Refining a nanobody against the ribonuclease E inhibitor RraB

The target is the ribonuclease E inhibitor RraB from the PVC group of bacteria, possibly a single domain of it, and the binder is a nanobody. All structures and changes in binding described here are computational predictions, not laboratory observations.

Target sequence: MAGNADRYTRRVNNDLPNDADGDAIRRLINDGADLARPMRIDFHIAAPNERSAETIAQAATHLGYHARTYKDSDDAWTTQCSTRTLLTYQTVIAIQAELHALAEPHDGYIDGWGSFGNHQAD

Starting nanobody: EVQLVESGGGLVQPGGSLRLSCVGSGRTYSIAITGWYRQAPGQEPEFLARILANGSTNYADSVKGRFTISRDLAKSTVYLQMDYLKPEDTAVYYCNAFDLASLKYAWGQGTQVTVSS

Predicted structure:
Amino acid sequence: MAGNADRYTRRVNNDLPNDADGDAIRRLINDGADLARPMRIDFHIAAPNERSAETIAQAATHLGYHARTYKDSDDAWTTQCSTRTLLTYQTVIAIQAELHALAEPHDGYIDGWGSFGNHQAD
Amino acid sequence: EVQLVESGGGLVQPGGSLRLSCVGSGRTYSIAITGWYRQAPGQEPEFLARILANGSTNYADSVKGRFTISRDLAKSTVYLQMDYLKPEDTAVYYCNAFDLASLKYAWGQGTQVTVSS
Repeated sequence: MAGNADRYTRRVNNDLPNDADGDAIRRLINDGADLARPMRIDFHIAAPNERSAETIAQAATHLGYHARTYKDSDDAWTTQCSTRTLLTYQTVIAIQAELHALAEPHDGYIDGWGSFGNHQAD
Repeated sequence: EVQLVESGGGLVQPGGSLRLSCVGSGRTYSIAITGWYRQAPGQEPEFLARILANGSTNYADSVKGRFTISRDLAKSTVYLQMDYLKPEDTAVYYCNAFDLASLKYAWGQGTQVTVSS
């Protein structure tokens, strides 16, 4: 029988915007995510080079994110910033805006987010 | 523009408690993320705690279990309850906020906390 967490997740699903962020949350719900419980969310920042990626990562760490850098395909650099929180549309919009503002002085930009969800933590 | 003012710092003995306040003024309805940080002389600033608009909190491992962030939206105030204080907690404590309307940070001027017998 569905509990309060299941009702909350269904209500959020019905109210999500029809955009890329809303679609990502719908996909997590369809994969069994419980939006009433926290999950790790990974945000990706595109950076023009290693120095910019590392500078952004240090700034994000100072704000409380777990940050790491890596070179993806064909020499593009990414700073990945992770946090554990309740997943809401407003939260991913707010964090993306914050990380973009952090990245912009270093020629970086926010380039999406994802999560593995929390369905296994039941 | 959002302005932030910290208060509640002071001198306290080891093992004691303090509650810091961060009072916002101006256009506070668009603050999405508020945090507490500290800086001791000669050190880089250290993240302590954050609270998001949805009420979710995150803590640095160094203070988890001793510090609690909370808020009173009606008063536009975010608090940091600090328990079991240690001499290592001596620092200037700052709050900041990220404002979605301006896409800028606001920082307070800081409040001194000194833990000493």

Residues are numbered sequentially along each chain, not by an antibody scheme. The starting design lies across two target helices and a neighbouring strand. Its framework residues Y37 and F47 cover target L63, at the end of one helix. Against the other helix it places I33 from CDR1 and F98, L100 and Y105 from CDR3, which together reach target A94, A97, E98 and A101. In CDR2, R50 spans target L63, Y65 and E98, while N54, S56 and N58 hydrogen-bond to the target backbone at R84 and L86.

Each mutant is made from the best design so far, called the reference, and is compared with it. At first, the reference is the starting design.

1. L52Y replaces a CDR2 leucine that rests against target T85. Predicted affinity is about the same, and the reference stays. The tyrosine reaches target T91 and I95 instead, while nearby hydrogen bonds rearrange. There seems to be room for a ring here, with gains and losses roughly cancelling.

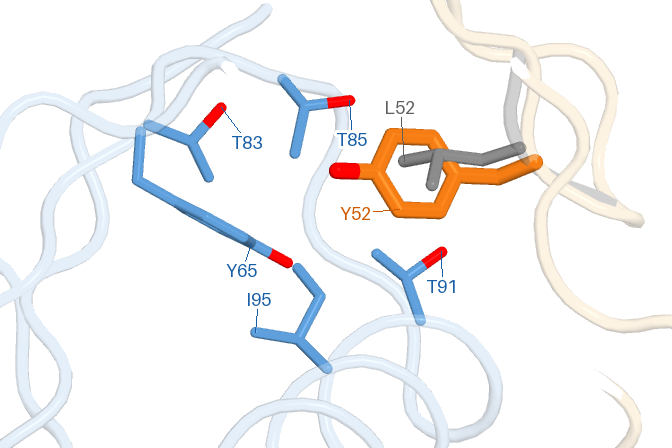
L52Y beside target T85, T91 and I95, with the old side chain in gray, the new one in orange and target residues in blue. These views use one predicted model apiece and draw its polar contacts as dashes; the text follows the consensus of the predictions, so the two can differ.

2. R50F comes with L100S. The arginine lies against target L63, hydrogen-bonds to Y65 and forms a salt bridge with E98; the leucine touches target A94. This mutant is predicted to bind far worse and cannot be placed reliably on the target. Phenylalanine cannot make arginine's polar bonds, and serine offers little nonpolar surface, so either swap could contribute.

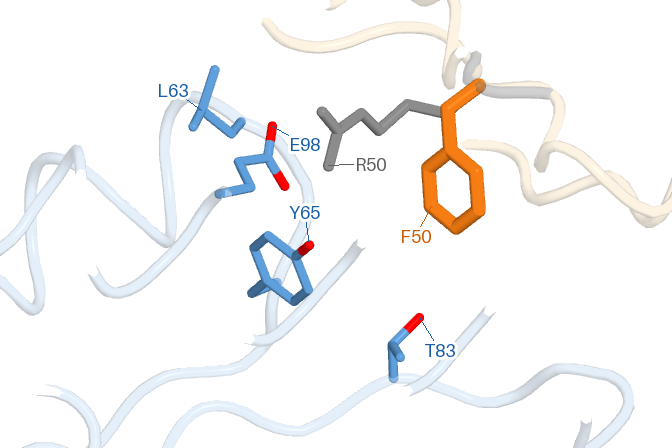
R50F, laid onto the reference pose, among target L63, Y65, T83 and E98.

3. A32L enlarges a CDR1 residue that grazes target A94, and N54S shortens one that hydrogen-bonds to target T91 and the L86 backbone. The pair is inferior by the score. L32 adds little contact, while S54 now meets target T83 and T85, and binder R50 loses its bond to target Y65. The change of partners suggests that CDR2 shifts into a less favorable position.

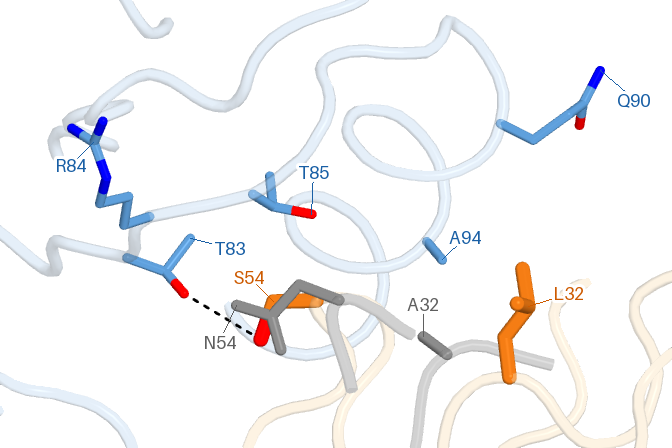
N54S and A32L near target T83, T85, Q90 and A94, with the old binder laid onto the new pose.

4. R50M removes the arginine spanning target L63, Y65 and E98, while F98H changes the ring lying over target A97, E98 and A101. Predicted affinity is much lower, and no dependable pose emerges. Methionine lacks arginine's charged tip, and histidine is more polar than phenylalanine, which may suit the alanine-rich helix face poorly.

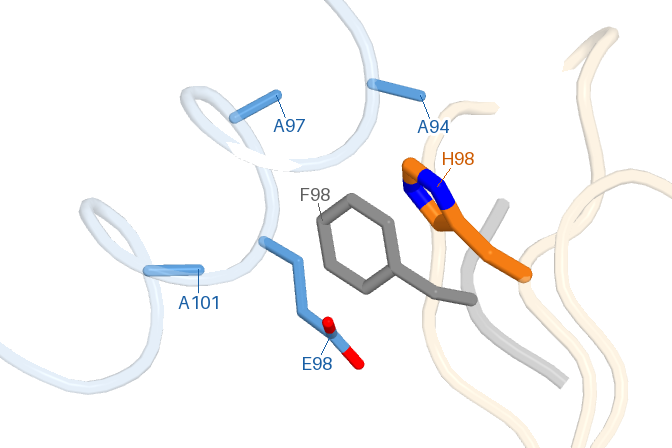
F98H, superimposed on the reference pose, beside target A97, E98 and A101.

5. Y29D and T34N alter CDR1 residues that have no lasting contact with the target. The mutant is predicted to bind better and becomes the reference, carrying both swaps forward. Neither new residue makes steady contact either. Elsewhere, binder R50 gains a hydrogen bond to target T83 and loses its salt bridge, and L52 and N54 also give up contacts. An effect on loop shape is possible, but the contacts do not explain the gain.

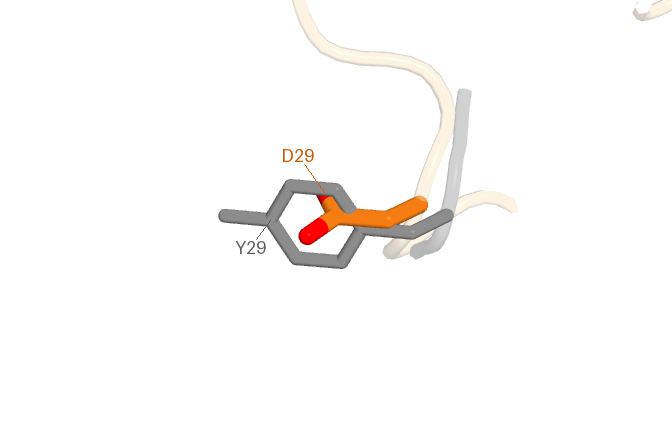
Y29D, with no target residue near enough to draw.

6. R50Y and F98Y put tyrosines in place of the arginine, now hydrogen-bonded to target Y65 and T83, and the phenylalanine over target A97, E98 and A101. Together they are predicted to be very harmful. The pose is uncertain, so new contacts cannot be read. A rigid ring probably cannot reproduce arginine's reach, though the added hydroxyl at 98 may also cost something.

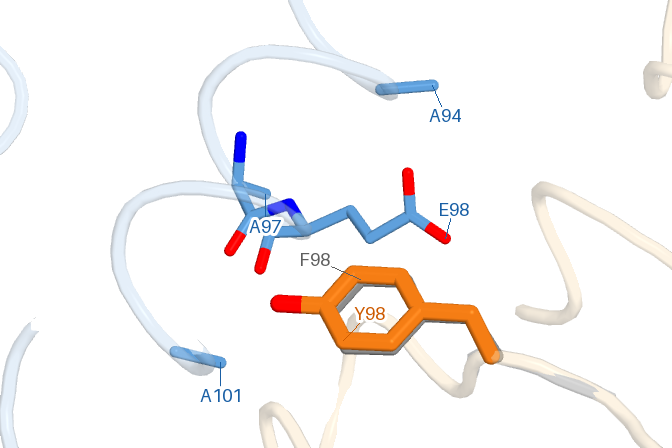
F98Y, placed on the reference pose, against target A94, A97, E98 and A101.

7. R50Q changes only the arginine that bonds to target Y65 and T83. The result is far inferior by the score. Glutamine merely brushes target L63, Y65 and T83, and binder N58 moves its hydrogen bond from the target R84 backbone to T83. This swap isolates the importance of R50: being polar is apparently insufficient without arginine's length or charge.

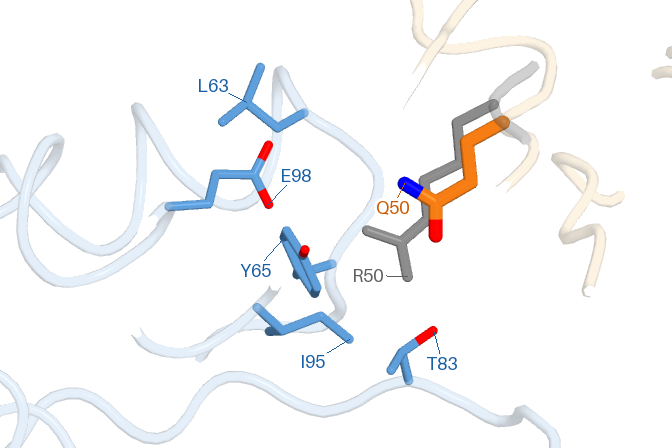
R50Q among target L63, Y65, T83 and E98.

8. N58H is paired with F98Y. The asparagine hydrogen-bonds to the backbone of target R84, and the phenylalanine covers target A97, E98 and A101. The mutant is predicted to bind much worse, with no trustworthy pose. Histidine may fit poorly along the strand. F98Y has now appeared in two large losses, which casts suspicion on it without isolating it.

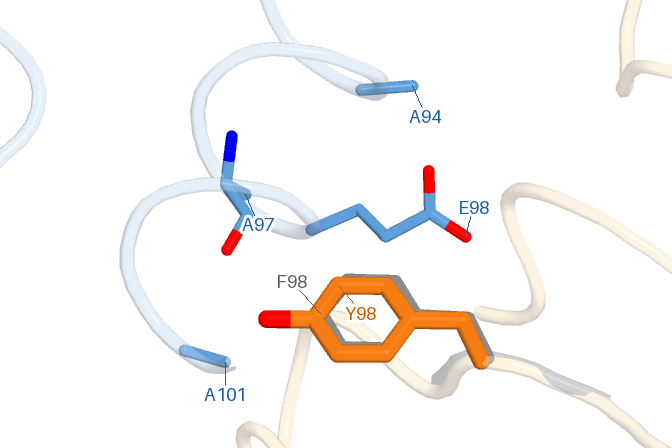
F98Y, overlaid on the reference pose, near target A97, E98 and A101.

9. N54Y and S56R enlarge two CDR2 residues, the first hydrogen-bonded to target T91 and the second lightly touching target T85 and L86. Predicted affinity is far lower. No binding arrangement is found with confidence. Perhaps this turn sits too close to the target to hold two bulky side chains.

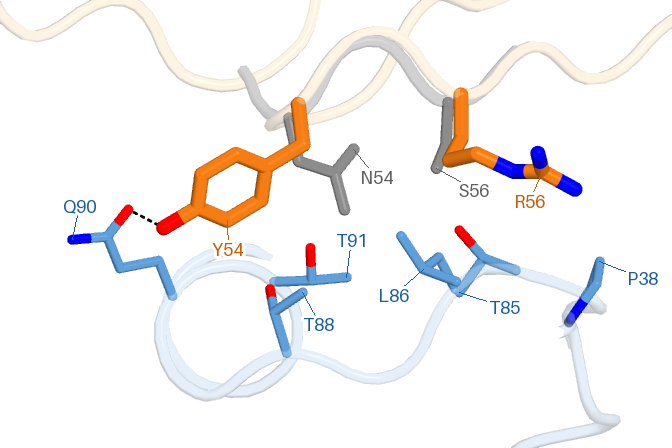
N54Y and S56R near target T85, L86, T88 and T91.

10. L103R replaces a CDR3 leucine that skims target A97 and A101. The swap is predicted to be harmless but brings no clear benefit, so the reference is unchanged. The arginine settles against target A97, plausibly using its hydrocarbon stem while its charge stays in water.

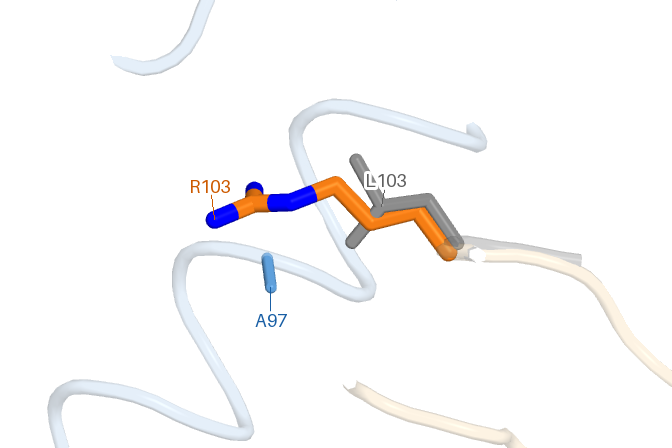
L103R next to target A97.

11. L103R returns, this time with Y105I. The leucine lies at the edge of target A97 and A101; the tyrosine presses on target L63 and E98 and hydrogen-bonds to the latter. This combination is superior by the score, and both swaps enter the reference. R103 again meets target A97, while I105 only grazes target L63, E98 and L102. Binder I33 gains target I95, and Y37 gains target H62 and a bond to the L63 backbone. Since L103R alone is neutral, Y105I seems to make the difference, by itself or with the arginine, perhaps by letting its neighbours sit closer.

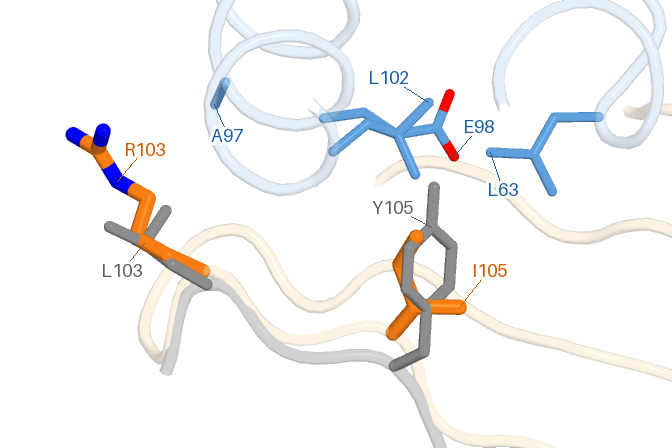
Y105I and L103R beside target L63, A97, E98 and L102.

12. R50E reverses the charge of the residue contacting target Y65, T83 and the L63 backbone, and N54T alters the one bonded to target T91. The mutant is predicted to bind far worse, and its pose is unresolved. A glutamate near target E98 would probably be repelled, although threonine's share of the loss is unknown.

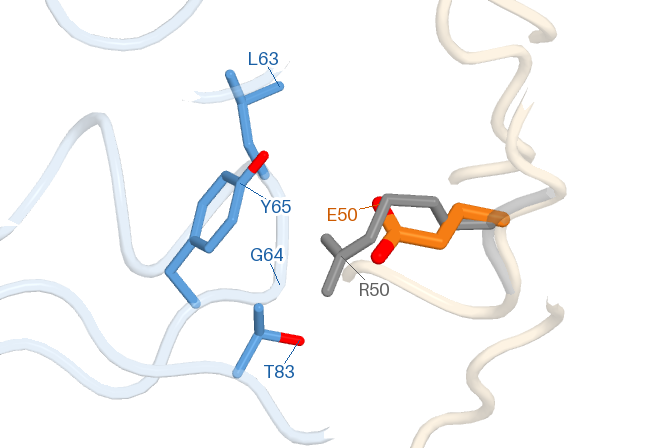
R50E, laid onto the reference pose, among target L63, G64, Y65 and T83.

13. F98I and L100V shrink two CDR3 side chains: the ring on target A97 and E98, and the leucine loosely touching target I93, A94 and A97. Predicted affinity is lower. V100 rests on target I93 and A94, but I98 keeps only E98, and binder I33 and Y37 lose contacts. The smaller pair may cover the helix less well and disturb the wider fit.

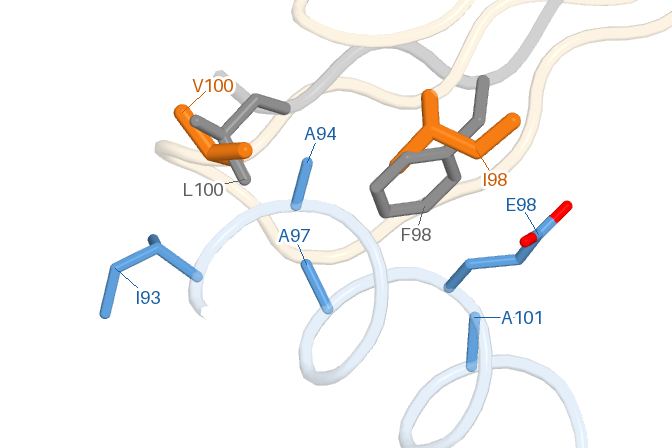
F98I and L100V along target I93, A94, A97, E98 and A101.

14. L100V is now tried alone, shortening the leucine that brushes target I93, A94 and A97. It is predicted to be harmful. Here the valine makes no steady contact, binder Y37 loses target H62, and R103 loses target A97. Leucine's reach seems to matter despite its light touch, so the previous loss cannot simply be assigned to F98I.

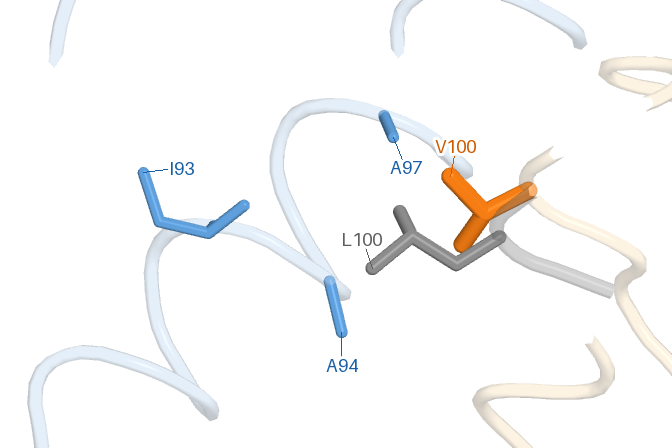
L100V near target I93, A94 and A97.

15. I33G removes the side chain nestled against target A94, I95 and E98, and F98S removes the ring on target A97 and E98. By the score, this mutant is greatly inferior. It has no reliable pose, probably because much of the nonpolar surface facing the helix is gone.

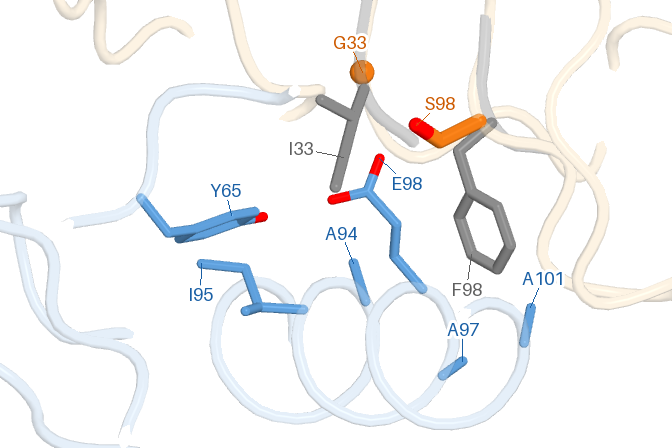
F98S and I33G, set on the reference pose, near target A94, I95, A97 and E98.

16. I33A trims the isoleucine on target A94, I95 and E98, while L100F enlarges the leucine bordering target I93, A94 and A97. Predicted affinity is much lower, and the placement is uncertain. Added bulk at 100 apparently cannot make up for lost packing at 33, and it might crowd the helix itself.

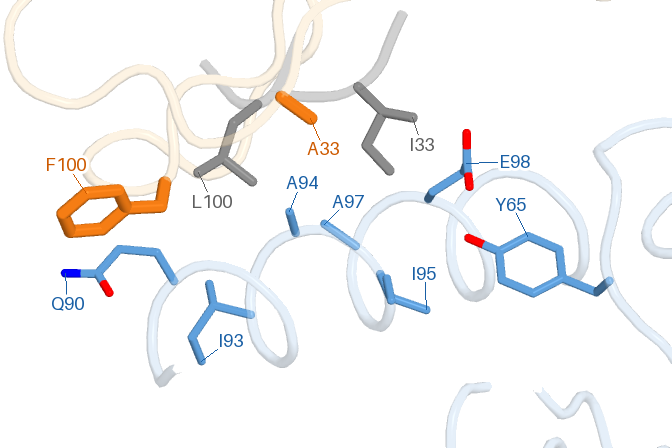
I33A and L100F beside target I93, A94, I95, A97 and E98.

17. T57P changes a CDR2 threonine with no persistent target contact. The mutant is predicted to bind better and becomes the reference. Proline makes no steady contact either, but binder R50 regains its bond to target Y65 and its salt bridge with E98, and L52 returns to target T85. In exchange, R50 releases target T83, I33 leaves target I95, and N54 loses a bond to target T91. Proline restricts the backbone, so it may hold CDR2 in a favorable shape.

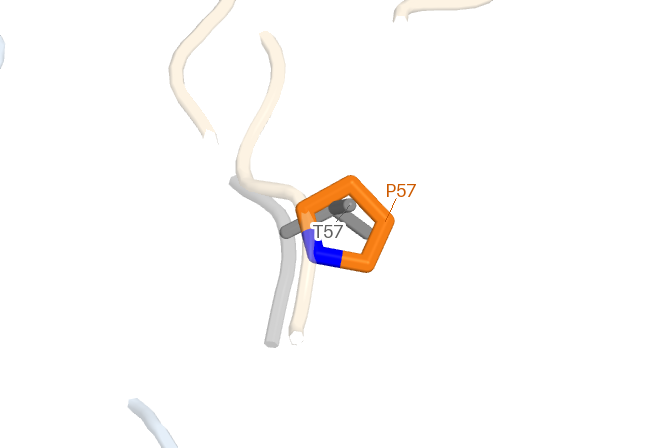
T57P, with no target residue within drawing distance.

18. N54S accompanies F98L. The asparagine now hydrogen-bonds to target T85 and the L86 backbone, and through its own backbone to target T91; the phenylalanine lies on target A97 and E98. The pair is predicted to be harmful. L98 still covers target A94, A97 and E98, but S54 hardly reaches T91. Despite some new contacts elsewhere, binder R50 loses its salt bridge and L52 leaves target T85. A loosened CDR2 is a plausible cause, though neither swap is isolated.

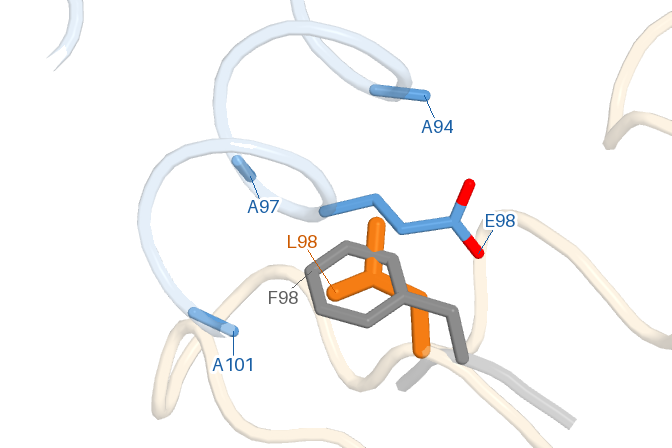
F98L against target A94, A97, E98 and A101.

19. N54S and L100A shorten the asparagine bonded to target T85, L86 and T91 and the leucine skirting target I93, A94 and A97. This mutant is predicted to bind much worse. S54 only grazes target T88 and T91, A100 has no stable contact, and binder L52 loses target T85. The binder probably weakens its hold in both loops at once.

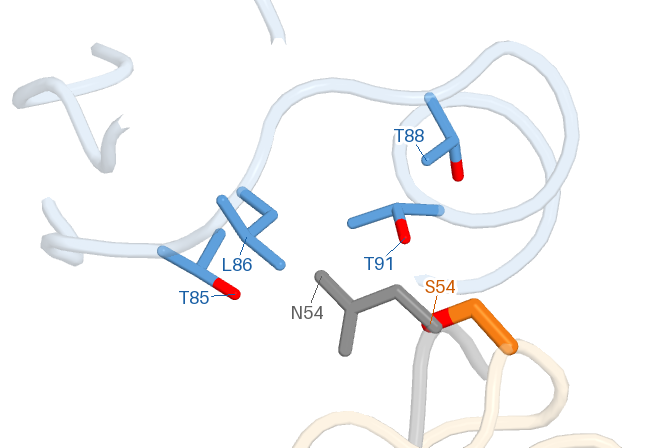
N54S near target T85, L86, T88 and T91.

The best design overall is mutant 17, which carries Y29D, T34N, T57P, L103R and Y105I. It is predicted to bind far better than the start, and its interface is modelled with confidence.

Final nanobody: EVQLVESGGGLVQPGGSLRLSCVGSGRTDSIAINGWYRQAPGQEPEFLARILANGSPNYADSVKGRFTISRDLAKSTVYLQMDYLKPEDTAVYYCNAFDLASRKIAWGQGTQVTVSS

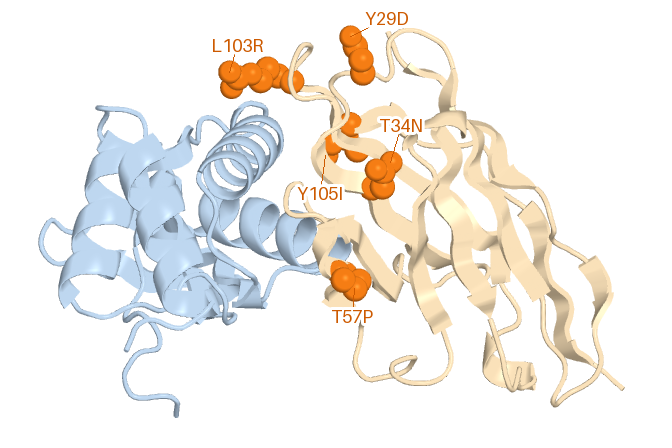
The whole final complex, with the target in pale blue, the binder in pale orange and side chains that differ from the start as orange spheres.

The predictions favor a binder with arginine at position 50, long enough to bond to target Y65 and the L63 backbone and charged to pair with target E98. Every mutant that replaces it fares far worse, including the one with glutamine alone. The salt bridge is probably only part of its value, since mutant 5 improves without it. Nearby, the aromatic framework residues Y37, F47 and W107 cover target L63, though no swap tests them.

Along the target helix from A94 to E98, the predictions favor substantial nonpolar side chains: isoleucine at binder position 33, phenylalanine at 98 and leucine at 100. Along the target strand and loop from R84 to L86, they favor compact hydrogen-bonding asparagines at 54 and 58. Of these positions, only 100 is tested alone, so the rest of this advice depends on paired swaps.

The predicted gains come from the margins of the interface: proline at 57, the D29 and N34 pair in CDR1, and isoleucine at 105 alongside arginine at 103. The changes to avoid are replacing R50, stripping nonpolar bulk from the side facing the helix, and loading the CDR2 turn at 54 and 56 with large side chains.